# Reworking a Minibinder for a Micromonosporaceae ATP-Binding Protein, Mutation by Mutation

The target is an ATP-binding protein from Micromonosporaceae.

Target sequence: MTNADPRVPRTVVPIEPALLLAEAFDRARVTEVRHTVTSCARTAGLHGQRLDDFVLAVNELITNAVRHGGGRGALRLWRRDGRLVCEVADEGLGISTQRLDDRARPAPDTAGGWGLWLARQLSDTMEVTSGATGTVVRITAAIPAPAGQAD

Starting minibinder, the first incumbent: MEEFLKYLTDEEKEEYFIEQLSIIKDQLDFQRELVGNSKDKIKQEYIEILKEQIEYYKELLEEVRRR

Predicted structure:
Amino acid sequence: MTNADPRVPRTVVPIEPALLLAEAFDRARVTEVRHTVTSCARTAGLHGQRLDDFVLAVNELITNAVRHGGGRGALRLWRRDGRLVCEVADEGLGISTQRLDDRARPAPDTAGGWGLWLARQLSDTMEVTSGATGTVVRITAAIPAPAGQAD
Amino acid sequence: MEEFLKYLTDEEKEEYFIEQLSIIKDQLDFQRELVGNSKDKIKQEYIEILKEQIEYYKELLEEVRRR
């Protein structure tokens, strides 16, 4: 009888007070989730090119889940240590079509990997964990300190 | 190329290709909206990749429909 969790991967994050969004999604919800992420990220303090880059990166994670990760995923967005963190997990059915070979640019005729490669280029950090239960991708973007904010 | 396609009927393949086209076209539209006329070579190159993927799936869809 096992009642202890033997190994909790570091990618499993405790509920944070700054959780901004938690959504399950499928193909039909991609546009809705994209807009919600954009709104949440803007409210959290991303602006201009930083906001655009982050949203582009997140969109690639969402799209990757619906195109290559079994058609569905779960997205979480939160703040931690002055950073906005987005995590996208595909449905872990023991099958994953997402193999990120390395950080190198994919060959032009490669079917997958271009979206994740772009997401890495546009985010401050990116971690990918892929296994029998599916793929989890986590990206971060630094939130600028309030400019000229005295008091 | 994708192994799971071997196990699909032609009708299922057609649905899959239509689905992929829909997703990639939306992806392209979103990329264009945010990238605009930016001189960022990486983002512009990715837009071209998405266009190539659209043509690829259009060809696959045409092929399965000829059966």
């Amino acid at each position: 009888m096992t009642n202890a969790d033997p190994r909790v991967p570091r990618t499993v994050v405790p509920i944070e007070p700054a959780l901004l969004l938690a959504e399950a999604f499928d193909r039909a919800r991609v546009t809705e989730v994209r807009h919600t992420v954009t709104s949440c990220a803007r409210t959290a303090g991303l602006h201009g090119q930083r906001l655009d880059d982050f949203v582009l990166a997140v969109n690639e994670l969402i799209t990757n889940a619906v195109r290559h990760g079994g058609g569905r995923g779960a997205l979480r967005l939160w703040r931690r240590d002055g950073r906005l963190v987005c995590e996208v997990a595909d449905e872990g059915l023991g099958i994953s079509t997402q193999r990120l070979d390395d950080r190198a640019r994919p060959a032009p005729d490669t079917a997958g990997g271009w979206g994740l490669w772009l997401a890495r280029q546009l985010s401050d950090t990116m971690e990918v964990t892929s296994g029998a239960t599916g793929t989890v991708v986590r990206i971060t973007a630094a939130i600028p300190a309030p400019a000229g904010q005295a008091d | 190329m994708e192994e799971f396609l071997k196990y699909l009927t032609d009708e299922e393949k057609e649905e899959y290709f239509i689905e992929q086209l829909s997703i990639i076209k939306d992806q392209l539209d979103f990329q264009r909206e945010l990238v605009g006329n930016s001189k960022d070579k990486i983002k512009q190159e990715y837009i071209e990749i998405l266009k190539e993927q659209i043509e690829y799936y259009k060809e696959l869809l045409e092929e399965v429909r000829r059966r």

Every structure and every outcome below is computed, read from a model's own scoring of the interface; nothing here has been measured.

## 1. Q31Y + K43Q

This candidate changes Q31 on helix 2 and K43 on helix 3, and it is far inferior to the incumbent by the score, so the incumbent stays. In the incumbent, Q31 packs on target L56 and hydrogen-bonds to E60, while K43 forms a salt bridge with D53 and packs on L56 and L122. Y31 keeps only L56, and Q43 makes just loose contacts. A likely factor is charge: neutral glutamine cannot pair with acidic D53 as lysine does.

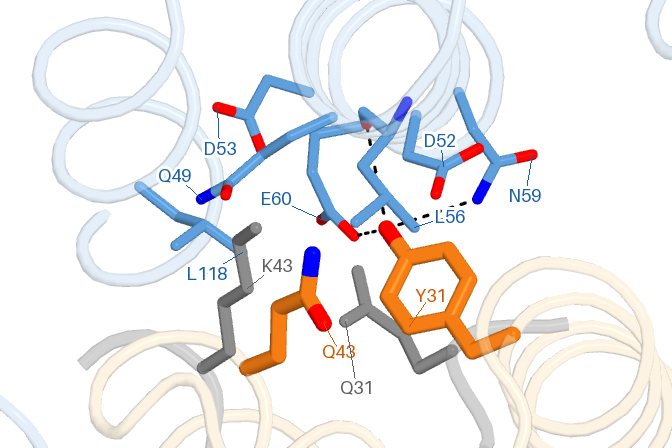
Q31Y and K43Q near target D53, L56 and E60, with the old side chains in gray, the new ones in orange and the target's residues in blue. In every panel, a dashed line is a polar contact in that particular model; some don't hold up in repeat predictions, and the text doesn't count them.

## 2. L34M + Y46K

With L34M on helix 2 and Y46K on helix 3, computed binding is about level with the incumbent, which is kept. M34 holds the same target residues as L34: D52, V55 and L56. Y46 hydrogen-bonds to E60 and packs on E60, W114, G115 and L118; K46 replaces this with a salt bridge to E60 and packing on L118. Perhaps the new charge pair roughly offsets the lost aromatic contact.

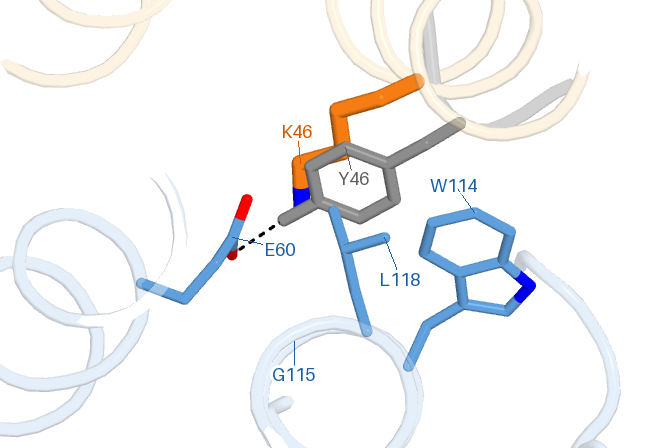
Y46K beside target E60, W114, G115 and L118.

## 3. K43G + Y57V

Both mutations are on helix 3, and together they send computed binding down by a large margin; the incumbent remains. G43 has no side chain to reach D53 or L56, and V57 now packs on W114, where Y57 only grazed R67. The whole binder also sits differently on the target, so the result cannot be pinned on either position. Losing the lysine's charge may contribute.

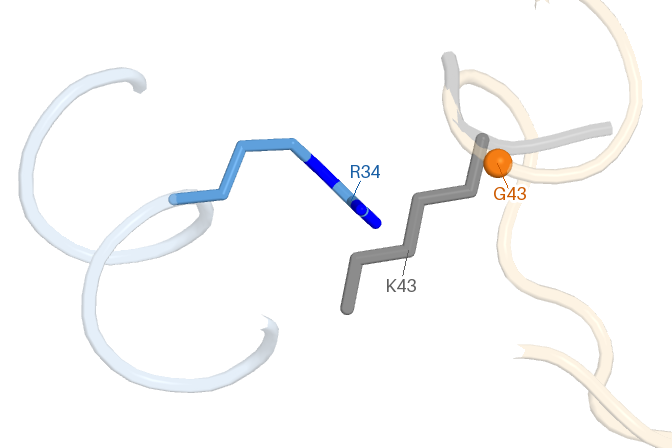
K43G near target R34, with the old binder laid onto the new pose.

## 4. I23F + Q27L

Here two helix 2 residues change, and the candidate is far inferior by the score, leaving the incumbent in place. F23 still packs on target R27 and V66, swapping R67 for V30. Q27, which hydrogen-bonds to E60 and packs on T63, becomes a leucine with only weak contacts. One plausible reason is polarity: leucine cannot hydrogen-bond to the charged E60. The pairing leaves the share due to I23F unknown.

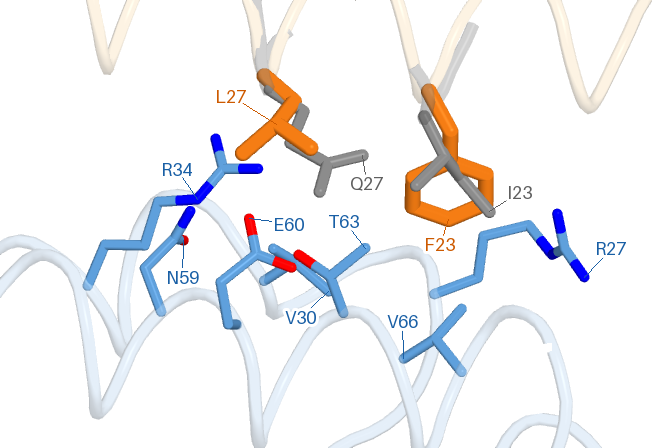
I23F and Q27L among target R27, V30, E60, T63 and V66.

## 5. I24E + Y57W

I24E on helix 2 and Y57W on helix 3 make a candidate that is inferior to the incumbent, which carries on. I24 packs on target R67; E24 forms a salt bridge with it instead. W57 merely brushes A111. Elsewhere, the binder's I23 loses V66 and Q53 loses its hydrogen bond to R67. The new charge pair perhaps fails to repay those losses, though the contacts do not settle it.

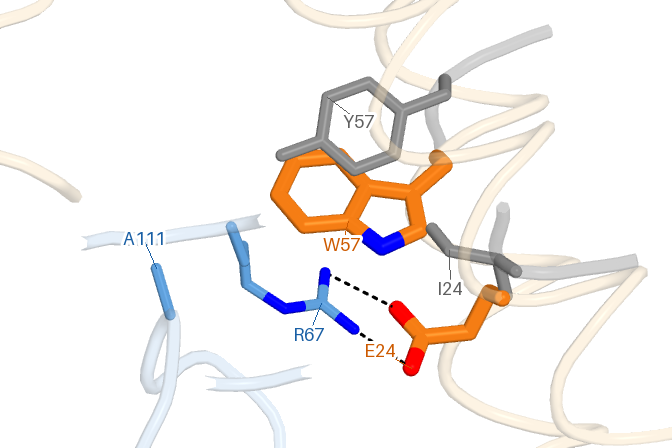
I24E and Y57W near target R67 and A111.

## 6. K43T + E45F

Two helix 3 positions are altered, and computed binding goes down sharply; the incumbent is unchanged. T43 makes no steady contact with the target, so the salt bridge to D53 and the packing on L56 and L122 disappear. F45 gains packing on W114 and W117 but gives up E45's salt bridge with R105. The candidate thus loses two charge pairs, which may outweigh the added aromatic contact.

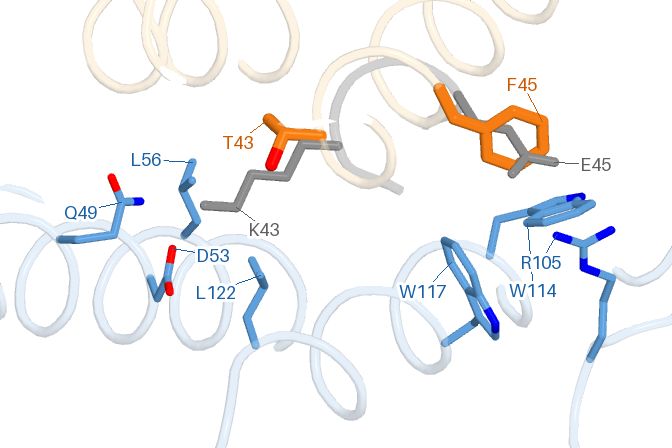
K43T and E45F near target D53, R105, W114 and W117.

## 7. E19Q + I23P

E19Q and I23P both fall on helix 2, and the candidate proves far inferior by the score. The incumbent is retained. E19 packs on target R27 and forms a salt bridge with it, whereas neutral Q19 hardly reaches it. I23 packs on R27, V66 and R67, but P23 keeps only R67. Proline is also a poor fit within a helix, so I23P is a reasonable suspect, though not an isolated one.

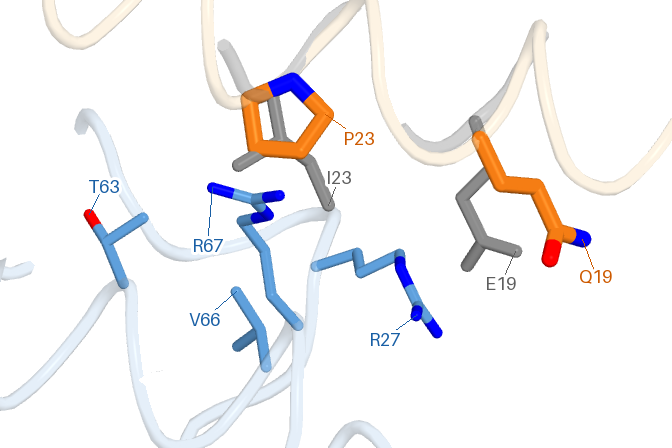
E19Q and I23P near target R27, V66 and R67.

## 8. E19F + S22D

This pair, again on helix 2, is superior to the incumbent by the score and becomes the new incumbent. F19 packs on target R27 and V66, giving up E19's salt bridge with R27. S22 had no steady contact; D22 now forms a salt bridge with that same arginine. A likely reading is that the pair adds nonpolar surface while preserving a negative partner for R27. Neither mutation is tested alone.

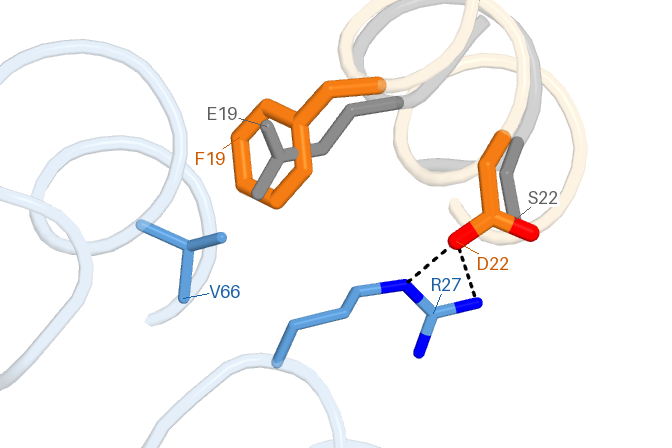
E19F and S22D near target R27 and V66.

## 9. Q31T + Y46H

Starting from the F19/D22 incumbent, Q31T on helix 2 and Y46H on helix 3 raise computed binding again, and both are carried forward. T31 trades Q31's hydrogen bond to E60 for packing on L56. H46 hydrogen-bonds to both E60 and W114 and packs on E60, W114 and L118, dropping only Y46's contact with G115. Histidine, both aromatic and polar, seems suited to this mixed patch, but the two effects are not separated.

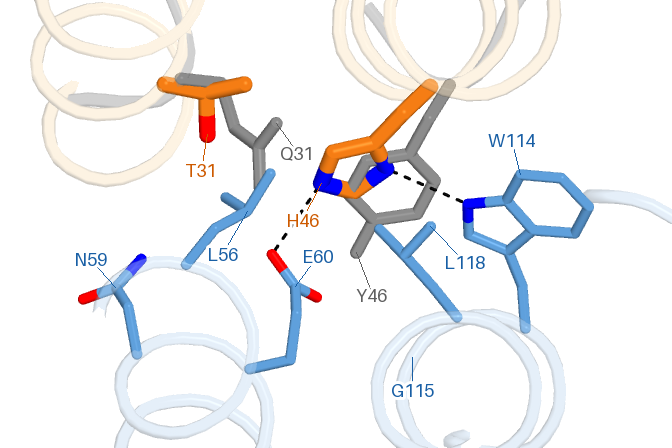
Q31T and Y46H near target L56, E60, W114 and L118.

## 10. Q20S + D26Q

The next candidate mutates Q20 and D26 on helix 2 and is far inferior, so the incumbent holds. Q20's side chain hydrogen-bonds to target R67, including its backbone; the shorter S20 hardly touches it. D26 packs on R27 and forms a salt bridge with R34, while Q26 has only a hydrogen bond to T31. D22 also loses its salt bridge with R27. Weaker charge pairing with the target's arginines is a probable cause.

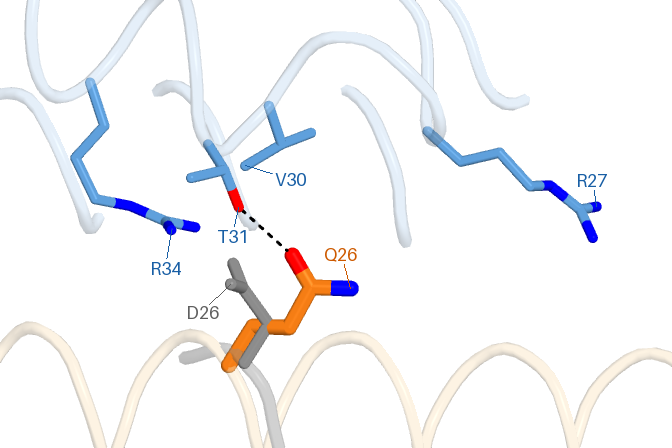
D26Q near target R27, T31 and R34.

## 11. I23Y + I24F

Larger aromatic residues replace two neighboring helix 2 isoleucines, and computed binding goes down; the incumbent stays. Y23 keeps target R27, V66 and R67 and adds packing and a hydrogen bond at T63. F24 still packs on R67. However, the binder's Q27 loses its hydrogen bond to E60 and its packing on T63. The added bulk may be crowding Q27 out.

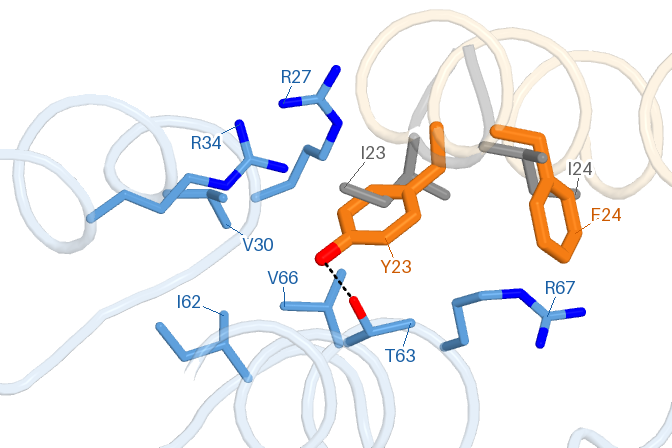
I23Y and I24F near target R27, T63, V66 and R67.

## 12. F19M + E52D

F19M on helix 2 joins E52D on helix 3, and the result is inferior by the score. No change is made to the incumbent. F19's packing on target R27 and V66 vanishes, since M19 has no steady contact. Binder position 52 touches nothing steadily before or after. Losing the aromatic ring at 19 is the likelier cause, though the contacts cannot prove it.

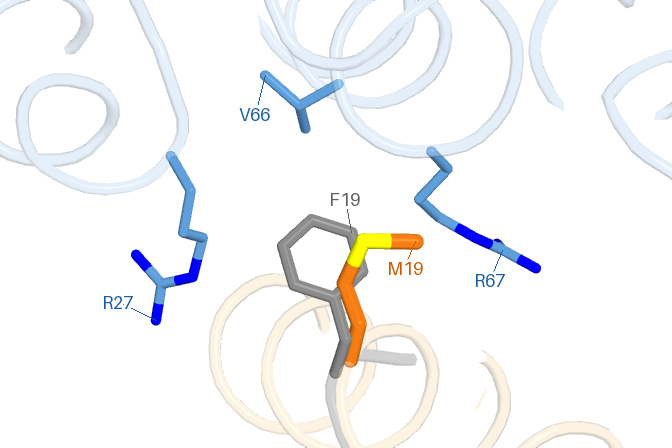
F19M near target R27, V66 and R67.

## 13. D22N + L50F

With D22N on helix 2 and L50F on helix 3, the candidate is far inferior to the incumbent, which remains. D22's salt bridge with target R27 is replaced by a hydrogen bond from N22's backbone, not its side chain. F50 makes only slight contact with E60, much as L50 did with R67. Asparagine's lack of charge probably matters, but the size of the drop is not fully explained.

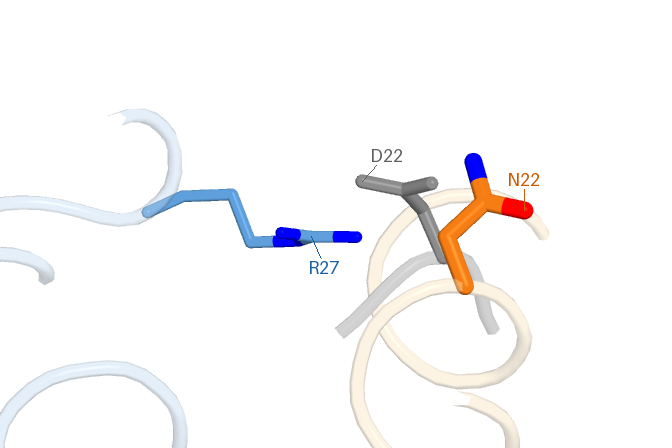
D22N near target R27.

## 14. L34F + I49T

L34F on helix 2 and I49T on helix 3 give an inferior candidate, and the incumbent is kept. F34 packs on the same target residues as L34: D52, V55 and L56. I49 packs on P108 and W114, but T49 keeps only W114. Threonine is smaller and more polar than isoleucine, which may weaken this nonpolar contact; a cost from the bulkier F34 cannot be excluded.

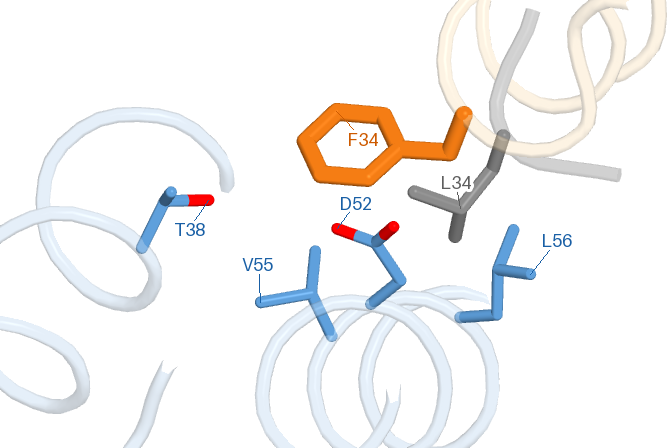
L34F near target D52, V55 and L56.

## 15. D22L + E52D

D22L on helix 2, combined with E52D on helix 3, lowers computed binding, so the incumbent survives. L22 only skims target R27, and the salt bridge is gone. Binder position 52 again has no steady contact in either version, while Q27 loses a hydrogen bond to R67. Leucine cannot offer the negative charge that R27 attracts, which plausibly accounts for part of the loss.

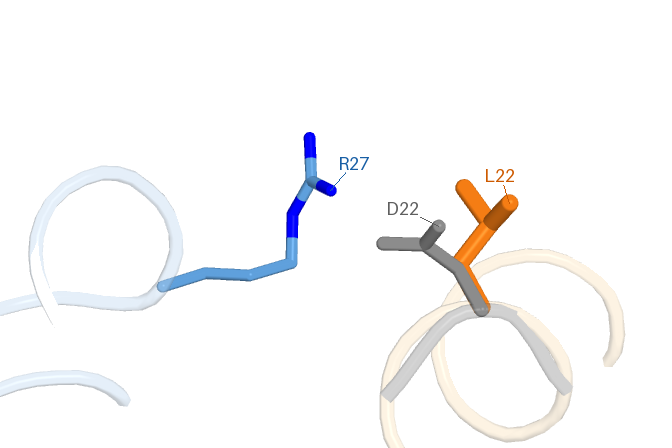
D22L near target R27.

## 16. F4T + F30M

F4T on helix 1 and F30M on helix 2 make a candidate that is inferior by the score; the incumbent is untouched. F4 only grazes target I95, and T4 has no steady contact. F30 packs on R34, V55 and N59, whereas M30 retains R34 and N59 but loses V55. The missing aromatic surface at 30 is a reasonable, unisolated explanation.

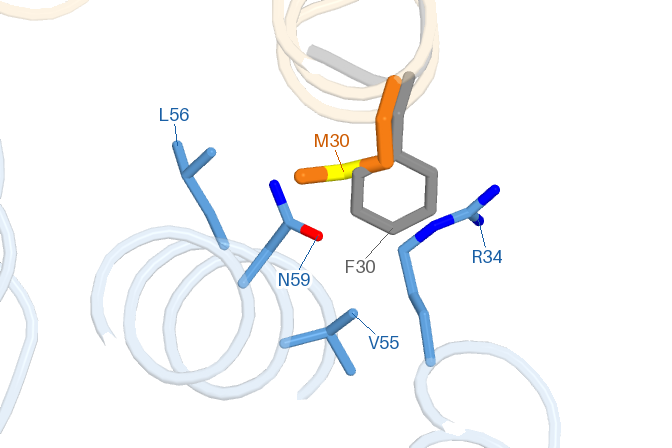
F30M near target R34, V55 and N59.

## 17. D22S + Q27R

Both mutations lie on helix 2, and computed binding falls; the incumbent stands. S22 hydrogen-bonds to target R27 through backbone and side chain, but without a salt bridge. The binder's new R27 pairs with E60 and hydrogen-bonds to T63 and N64, yet sits near target R67, which is also positive. Repulsion there, plus the lost charge at 22, may outweigh the new bonds.

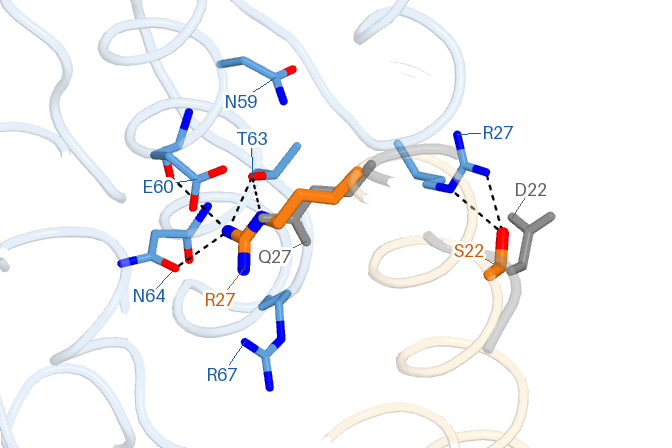
D22S and Q27R near target R27, E60, T63, N64 and R67.

## The final design

The best design is the incumbent from candidate 9, carrying E19F, S22D, Q31T and Y46H. It is far superior to the starting minibinder by the score.

Final sequence: MEEFLKYLTDEEKEEYFIFQLDIIKDQLDFTRELVGNSKDKIKQEHIEILKEQIEYYKELLEEVRRR

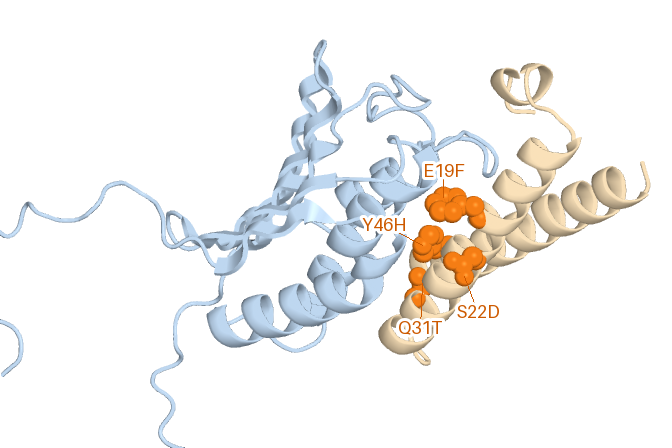
The whole final complex, with the target in pale blue, the binder in pale orange and the side chains that differ from the start as orange spheres.

## What this target wants from a binder

The predictions favor a helix 2 that meets the target's arginines with both acid and nonpolar surface. Position 22 favors aspartate facing target R27: asparagine, leucine and serine all appear in weaker candidates. Position 19 favors phenylalanine over methionine, and D26 is best left acidic opposite R34. I23, I24 and F30 are best kept as they are. Q27 favors an uncharged polar side chain between E60 and R67, while L34 seems to tolerate methionine.

On helix 3, the predictions favor lysine at 43, facing D53, since every candidate without it fares far worse. They also favor histidine at 46, between E60 and W114, and a nonpolar residue at 49. What to avoid is removing charge opposite D53 or the arginines, placing proline in helix 2, or adding bulk at 23 and 24. Because mutations came in pairs, these remain predicted tendencies, not isolated effects.